# Substitutions in a nanobody designed against a DUF2795 protein

The target was a DUF2795 domain-containing protein from Gammaproteobacteria.

Target sequence: MTQGIGGKSPATITPYLKGIDFPANREMLVDQARGNGADSSVIETIGKLPDKDYENMADVMACYSET

Starting nanobody, numbered sequentially along the chain: QVQLQESGGGLVQAGGSLTLSCAVSGLTGSLEMMGWFRQAPGKEREFVAAILWADGDAYYTDSVKGRFTISRDNAKNTVFLQMNSLKPEDTAVYYCAALLLVRDPSTGPLVFELYWGQGTQVTVSS

Predicted complex (target, then binder):
């Protein structure tokens, strides 16, 4: 697993969602990540989230707590 | 193996304070966020607080805003929950949770995995 420092793809996806306006659905999360320079690996990862309306970033965690 | 170990629970009088901590070991991927959930007897487990691991932005359920503070120590993979002005309704088992982004190094896709601690009891007496 690649861990980047500066300029490199980060190991996590949340930095690529900075500036997102909630509530947001999956497509909006993908669009935000693209606008923040996410590569295809990050985009694919976000695309695997459940397709629902998210109220905030913590809702991503809460989504997995019920499944 | 990913393991989460909570500590700091106990019995406290209303108006008191407790600090919970949770250390993560055996990481197989990157931490996206860590958080706390709680479950009172006869109730569903509910979200309490979460912190984004990269930048430290924190989120709280409404009933704890202004009283609870989540924080982290990146170097120790440890999250903390400072609980002030405790009320009897805060009585619950508190569970630490960690959301990881994990990939099989050979060919696997990146996936989110949520891991749980064993829980620590917090009891607030009136």
């Amino acid at each position: 697993m690649t861990q980047g420092i500066g300029g490199k793809s980060p190991a996590t996806i949340t930095p690529y969602l900075k500036g997102i306006d909630f509530p947001a659905n999956r497509e909006m999360l993908v669009d935000q990540a693209r606008g923040n320079g996410a590569d295809s690996s990050v985009i694919e990862t976000i695309g695997k989230l459940p397709d629902k309306d998210y109220e905030n970033m913590a809702d991503v965690m809460a989504c997995y707590s019920e499944t | 193996q990913v393991q989460l170990q909570e500590s700091g629970g106990g019995l406290v009088q209303a108006g008191g304070s407790l600090t919970l901590s949770c250390a993560v070991s055996g990481l197989t991927g990157s931490l996206e966020m860590m958080g706390w959930f709680r479950q009172a007897p006869g109730k569903e487990r509910e979200f309490v607080a979460a912190i984004l691991w990269a930048d430290g932005d924190a989120y709280y359920t409404d009933s704890v805003k202004g009283r609870f503070t989540i924080s982290r120590d990146n170097a120790k993979n440890t999250v903390f929950l400072q609980m002030n002005s405790l009320k009897p309704e805060d009585t619950a088992v508190y569970y630490c949770a960690a959301l990881l982004l994990v990939r099989d190094p050979s060919t696997g896709p990146l996936v989110f995995e949520l891991y749980w601690g064993q829980g620590t009891q917090v009891t607030v007496s009136s």

All structures and binding effects here were computed, and only experiments could confirm them.

## Trial 1: Position 54

Substituting A to F at position 54, in CDR2, raised predicted affinity. Alanine had made no lasting contact, whereas the phenylalanine ring lay against target P15 and K18. Proline and the hydrocarbon stem of lysine both offer nonpolar surface, which the larger side chain probably exploited. This design became the template.

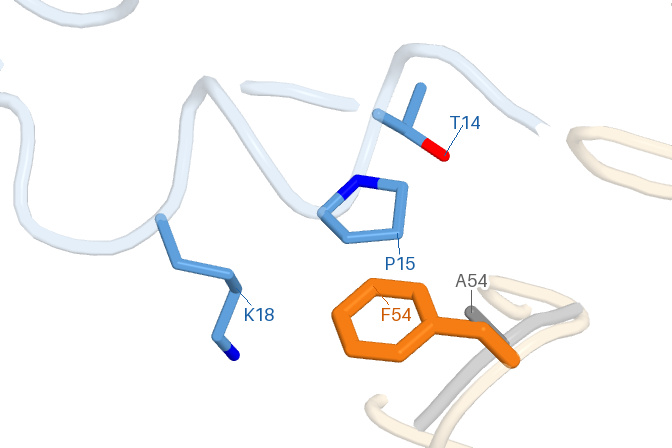
A to F at position 54, with the old side chain in gray, the new one in orange and target T14, P15 and K18 in blue. Throughout, dashed lines are the polar contacts of just the one model drawn; the text follows the consensus of the predictions, so the two can differ.

## Trial 2: Position 112

F to A at position 112, in CDR3, was expected to hurt badly. The ring had touched target I13, L49 and Y64, but alanine reached only Y64, probably leaving a hydrophobic patch underfilled. The template kept F112.

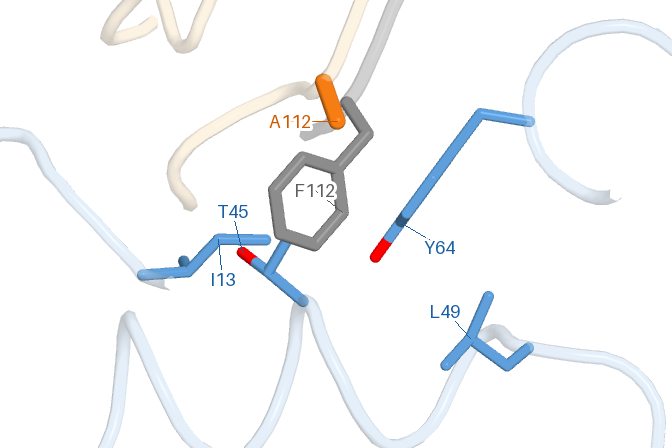
F to A at position 112, with target I13, T45, L49 and Y64.

## Trial 3: Position 114

With L to G at position 114, in CDR3, the nanobody was far less likely to bind, by the model. Leucine had rested on target M61, Y64 and S65, along one face of a helix, and the glycine variant could not be placed reliably. Lost nonpolar surface and added backbone flexibility may both have contributed. L114 stayed.

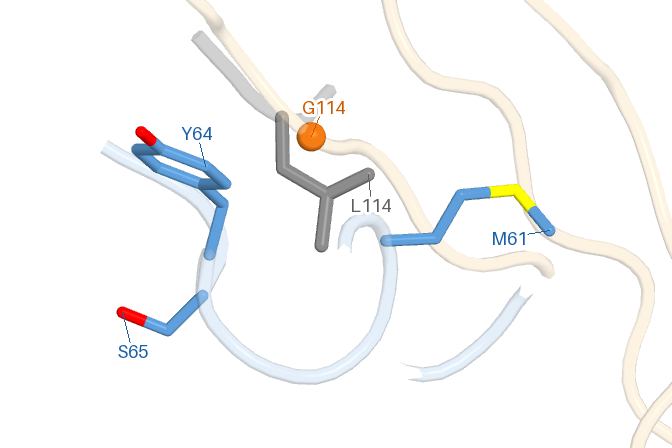
L to G at position 114, with target M61, Y64 and S65.

## Trial 4: Position 33

M to W at position 33, in CDR1, sent predicted affinity sharply down. Methionine had fitted against target M57, V60 and M61, and no dependable complex emerged with tryptophan. Its rigid rings were probably too bulky for a space that suited a flexible chain. The template retained M33.

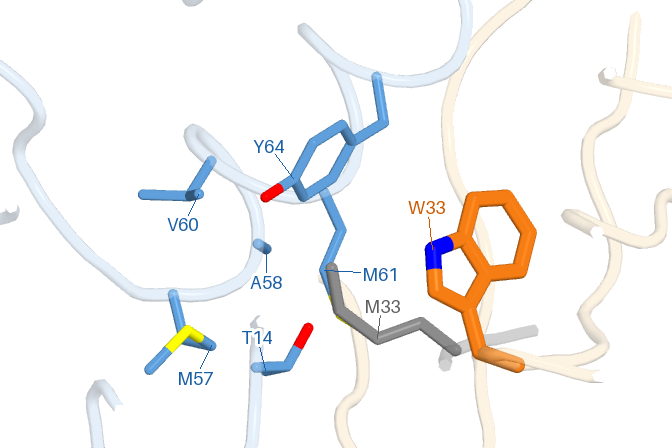
M to W at position 33, with target T14, M57, A58, V60, M61 and Y64.

## Trial 5: Position 30

S to L at position 30, in CDR1, was expected to enhance affinity. Serine had touched target A11 and hydrogen-bonded to its backbone. Leucine gave up that bond but spread along the target loop at P10, A11 and T12, and the broader packing apparently outweighed the loss. L30 joined F54 in the template.

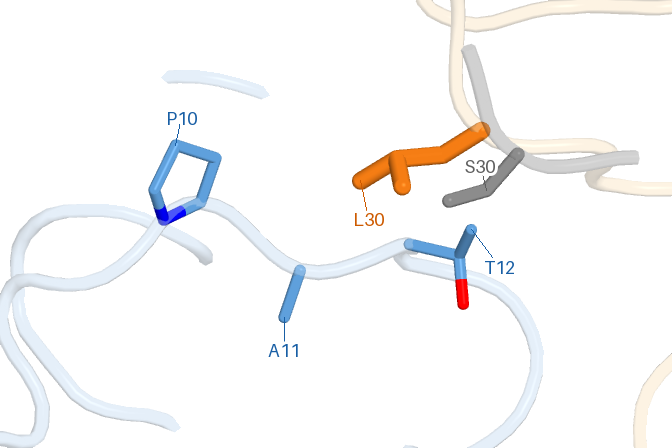
S to L at position 30, with target P10, A11 and T12.

## Trial 6: Position 114

After L to T at position 114, predicted affinity fell steeply. Threonine kept target S65 but lost M61 and Y64, and binder F37 also parted from target M61. A short, partly polar side chain seemed unable to cover this hydrophobic helix face. The template was unchanged.

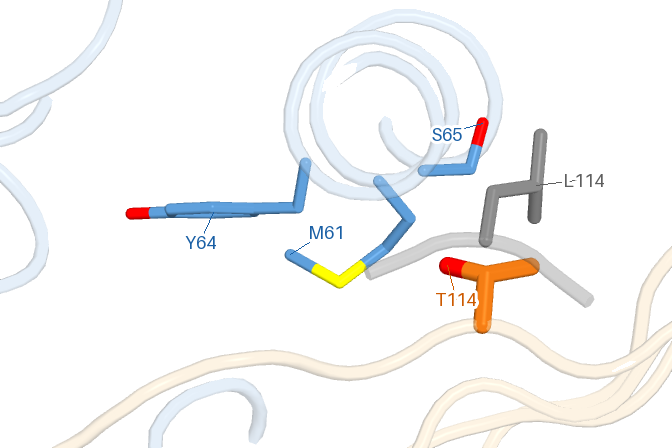
L to T at position 114, with target M61, Y64 and S65.

## Trial 7: Position 114

L to H at position 114 was expected to reduce affinity greatly. Histidine likewise touched only target S65, and the nanobody shifted, with its F37 leaving target M61 and A62. Bulk alone was apparently insufficient when it came as a flat, polar ring. Leucine remained.

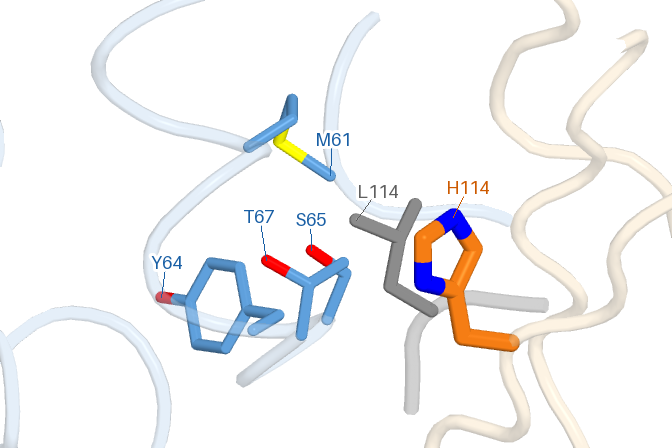
L to H at position 114, with target M61, Y64, S65 and T67.

## Trial 8: Position 114

L to V at position 114 lowered predicted affinity, though less severely than the earlier substitutions there. Valine held target M61 and Y64 but lost S65, while binder L99 lost target Y64. Since valine resembles threonine in shape, the comparison suggested that nonpolar character mattered, with leucine's longer reach adding a further benefit. The template kept L114.

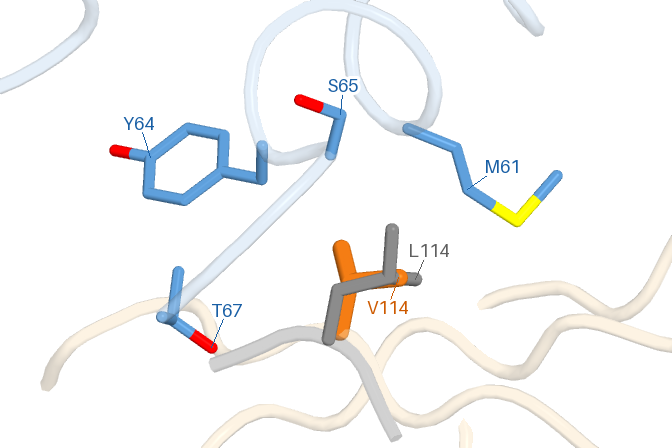
L to V at position 114, with target M61, Y64, S65 and T67.

## Trial 9: Position 32

E to L at position 32, in CDR1, made binding much less likely, by the model. Glutamate had lain against target T12 and I13, hydrogen-bonding to the backbone of I13 and T14 and to the T14 side chain. Leucine's side chain cannot form such bonds, which may explain why no convincing bound arrangement was found. E32 was retained.

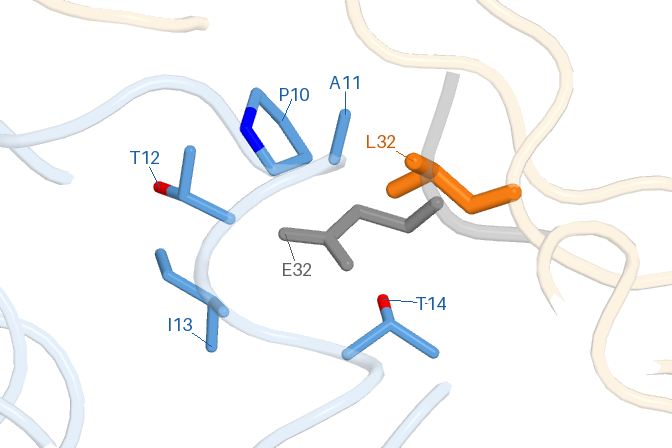
E to L at position 32, with target P10 through T14.

## Trial 10: Position 101

The substitution L to R at position 101, in CDR3, was expected to hurt severely. Leucine had touched only target T45, yet with arginine the placement of the whole nanobody became uncertain. That modest contact did not explain so large an effect, although a long, charged side chain may have been hard to accommodate. L101 stayed.

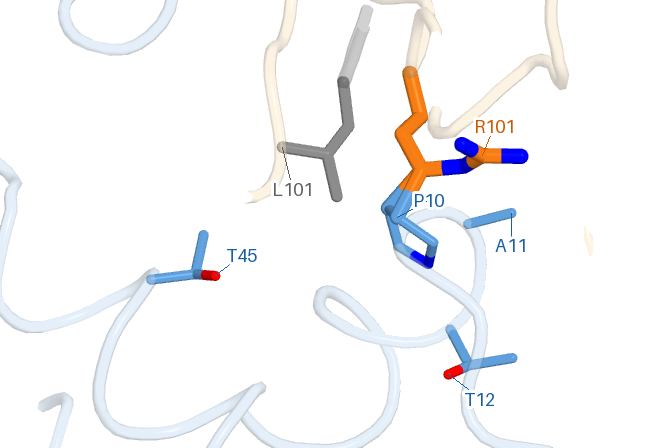
L to R at position 101, with target P10, A11, T12 and T45.

## Trial 11: Position 112

With F to L at position 112, predicted affinity rose. Leucine kept target T45 and Y64 while giving up I13 and L49. Elsewhere, binder M33, F37 and Y59 gained contact with target T14, S65 and A58, respectively. The local contacts did not account for the gain, but a smaller hydrophobic residue may have let the rest of the interface settle. L112 entered the template.

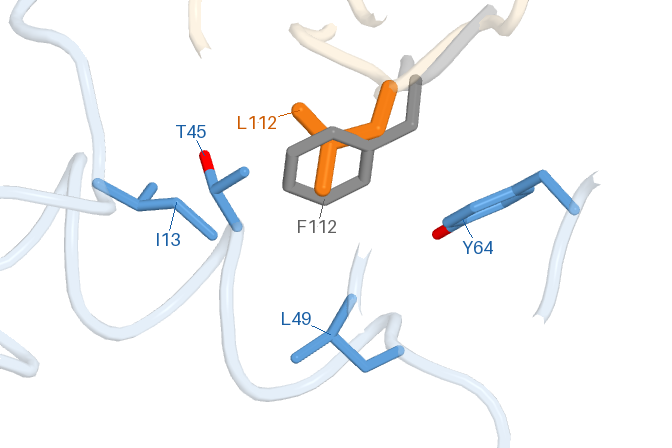
F to L at position 112, with target I13, T45, L49 and Y64.

## Trial 12: Position 110

L to F at position 110, in CDR3, left predicted affinity about the same. Contact with target P10 disappeared, while the hydrogen bond from this residue's backbone to target K48 persisted. The side-chain contact therefore seemed to contribute little. The template kept L110.

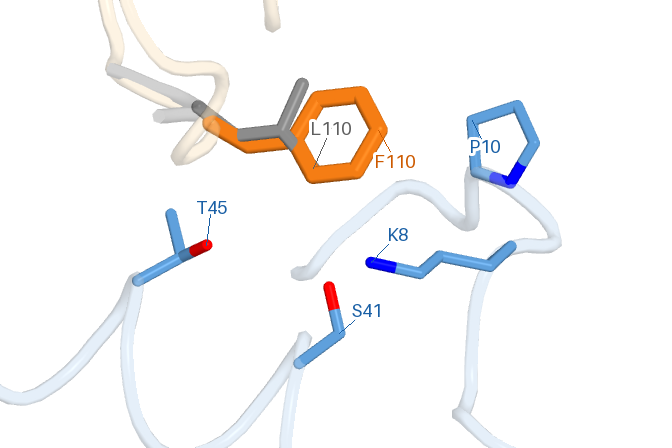
L to F at position 110, with target K8, P10, S41 and T45.

## Trial 13: Position 107

T to S at position 107, in CDR3, was expected neither to help nor to hurt. Neither residue touched the target consistently, so removing a methyl group presumably changed little at the interface. T107 remained.

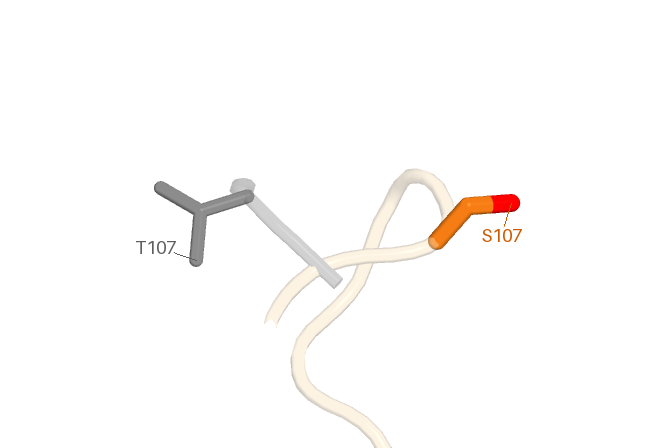
T to S at position 107, with the old binder overlaid on the new pose and no target residue near enough to draw.

## Trial 14: Position 32

E to H at position 32 caused a large fall in predicted affinity. Glutamate had hydrogen-bonded to target I13 and T14, and the histidine variant yielded no trustworthy complex. Histidine can form hydrogen bonds yet fared poorly like leucine, suggesting that the site depended on the carboxylate's particular geometry or charge. The template retained E32.

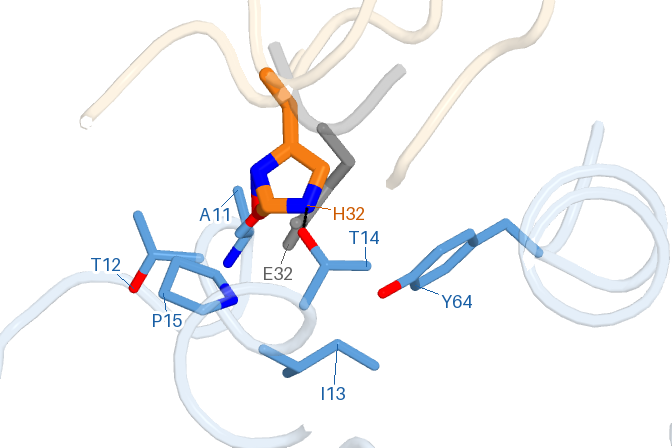
E to H at position 32, with target A11 through P15 and Y64.

## Trial 15: Position 112

After L to A at position 112, the design was far less likely to bind, by the model. Alanine kept target Y64 but lost T45, and binder F37 separated from target M61 and S65. Although trimming phenylalanine to leucine had been favorable, a lone methyl group again appeared too small. L112 stayed.

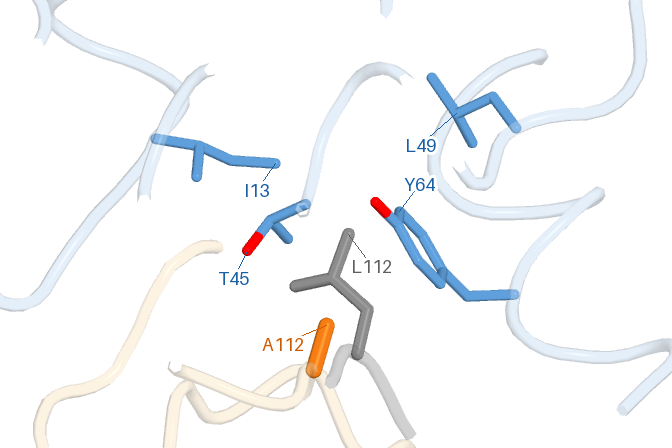
L to A at position 112, with target I13, T45, L49 and Y64.

## Trial 16: Position 52

L to W at position 52, in CDR2, was expected to reduce affinity sharply. Tryptophan preserved leucine's contacts with target T14 and M57 and added K18. However, binder Y59 lost target A58, and the backbone of binder L110 lost its bond to target K48. The large ring may have disturbed the wider fit despite touching more of the target locally. The template kept L52.

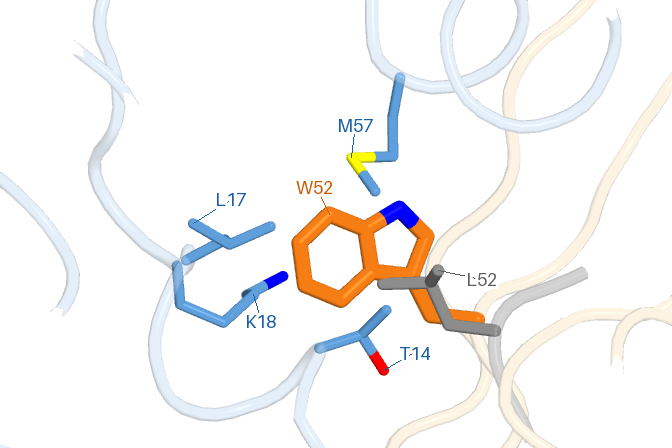
L to W at position 52, with target T14, L17, K18 and M57.

## Trial 17: Position 30

With L to I at position 30, predicted affinity dropped steeply. In this template leucine touched target A11 and T12, whereas isoleucine touched P10 and T12, and the bond from binder L110 to target K48 disappeared. Branching next to the backbone may have kept isoleucine off target A11, which serine and leucine both reached, though these small changes hardly explained the size of the drop. L30 was retained.

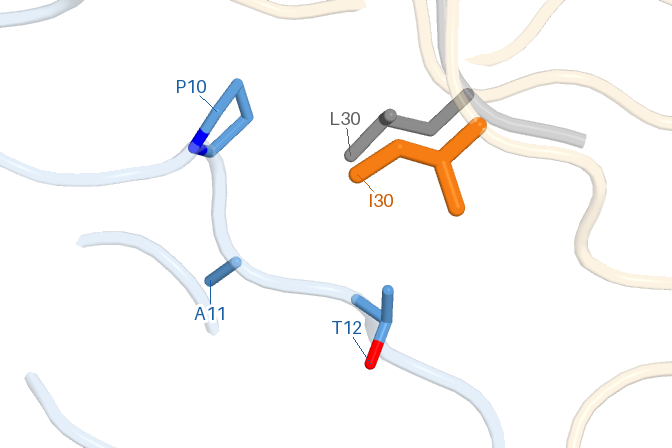
L to I at position 30, with target P10, A11 and T12.

## Trial 18: Position 112

L to I at position 112 made no appreciable difference to predicted affinity. Isoleucine kept target T45 and Y64 and added I13. Unlike position 30, this site seemed to accept either isomer, consistent with a preference for medium hydrophobic bulk. The template was unchanged.

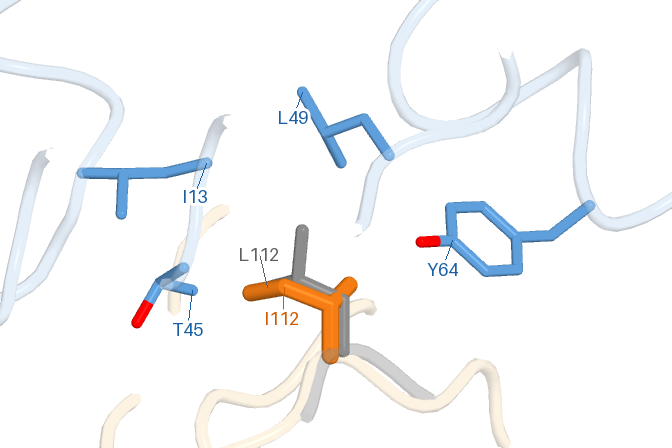
L to I at position 112, with target I13, T45, L49 and Y64.

## The final design

The best design combined S to L at position 30, A to F at position 54 and F to L at position 112. It was far more likely to bind than the starting nanobody, by the model, and its interface was predicted with confidence.

Final sequence: QVQLQESGGGLVQAGGSLTLSCAVSGLTGLLEMMGWFRQAPGKEREFVAAILWFDGDAYYTDSVKGRFTISRDNAKNTVFLQMNSLKPEDTAVYYCAALLLVRDPSTGPLVLELYWGQGTQVTVSS

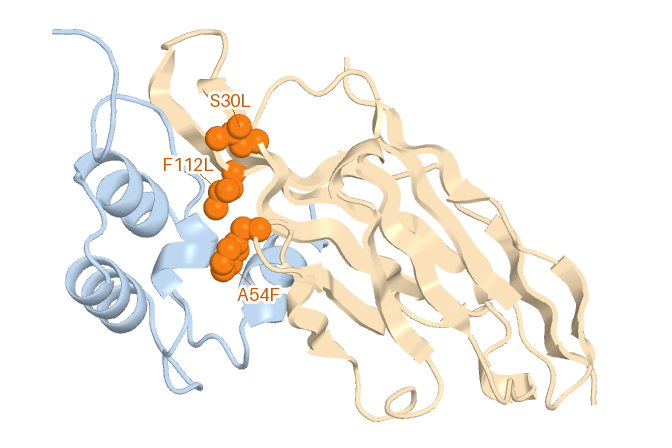
The final complex, with the target in pale blue, the binder in pale orange and the side chains that differ from the start as orange spheres.

## What this target wanted from a binder

The predictions favored well-fitted hydrophobic cover over the target helix bearing M57, M61 and Y64. Binder position 114 did best with leucine, position 33 with flexible methionine, and position 112 with leucine or isoleucine. Binder L52, Y59 and L99 extended this surface, as did framework F37, F47 and W116, although of these only L52 was varied.

Along target P10 to K18, the predictions favored leucine at binder position 30, a hydrogen-bonding glutamate at 32 and phenylalanine at 54. Binder D55 and D57 formed salt bridges with target K18, but their importance went untested. Positions 107 and 110 tolerated the substitutions tried.

In the binder, the predictions argued against tryptophan at 33 or 52, alanine at 112, smaller or polar residues at 114, arginine at 101, isoleucine at 30 and loss of the carboxylate at 32.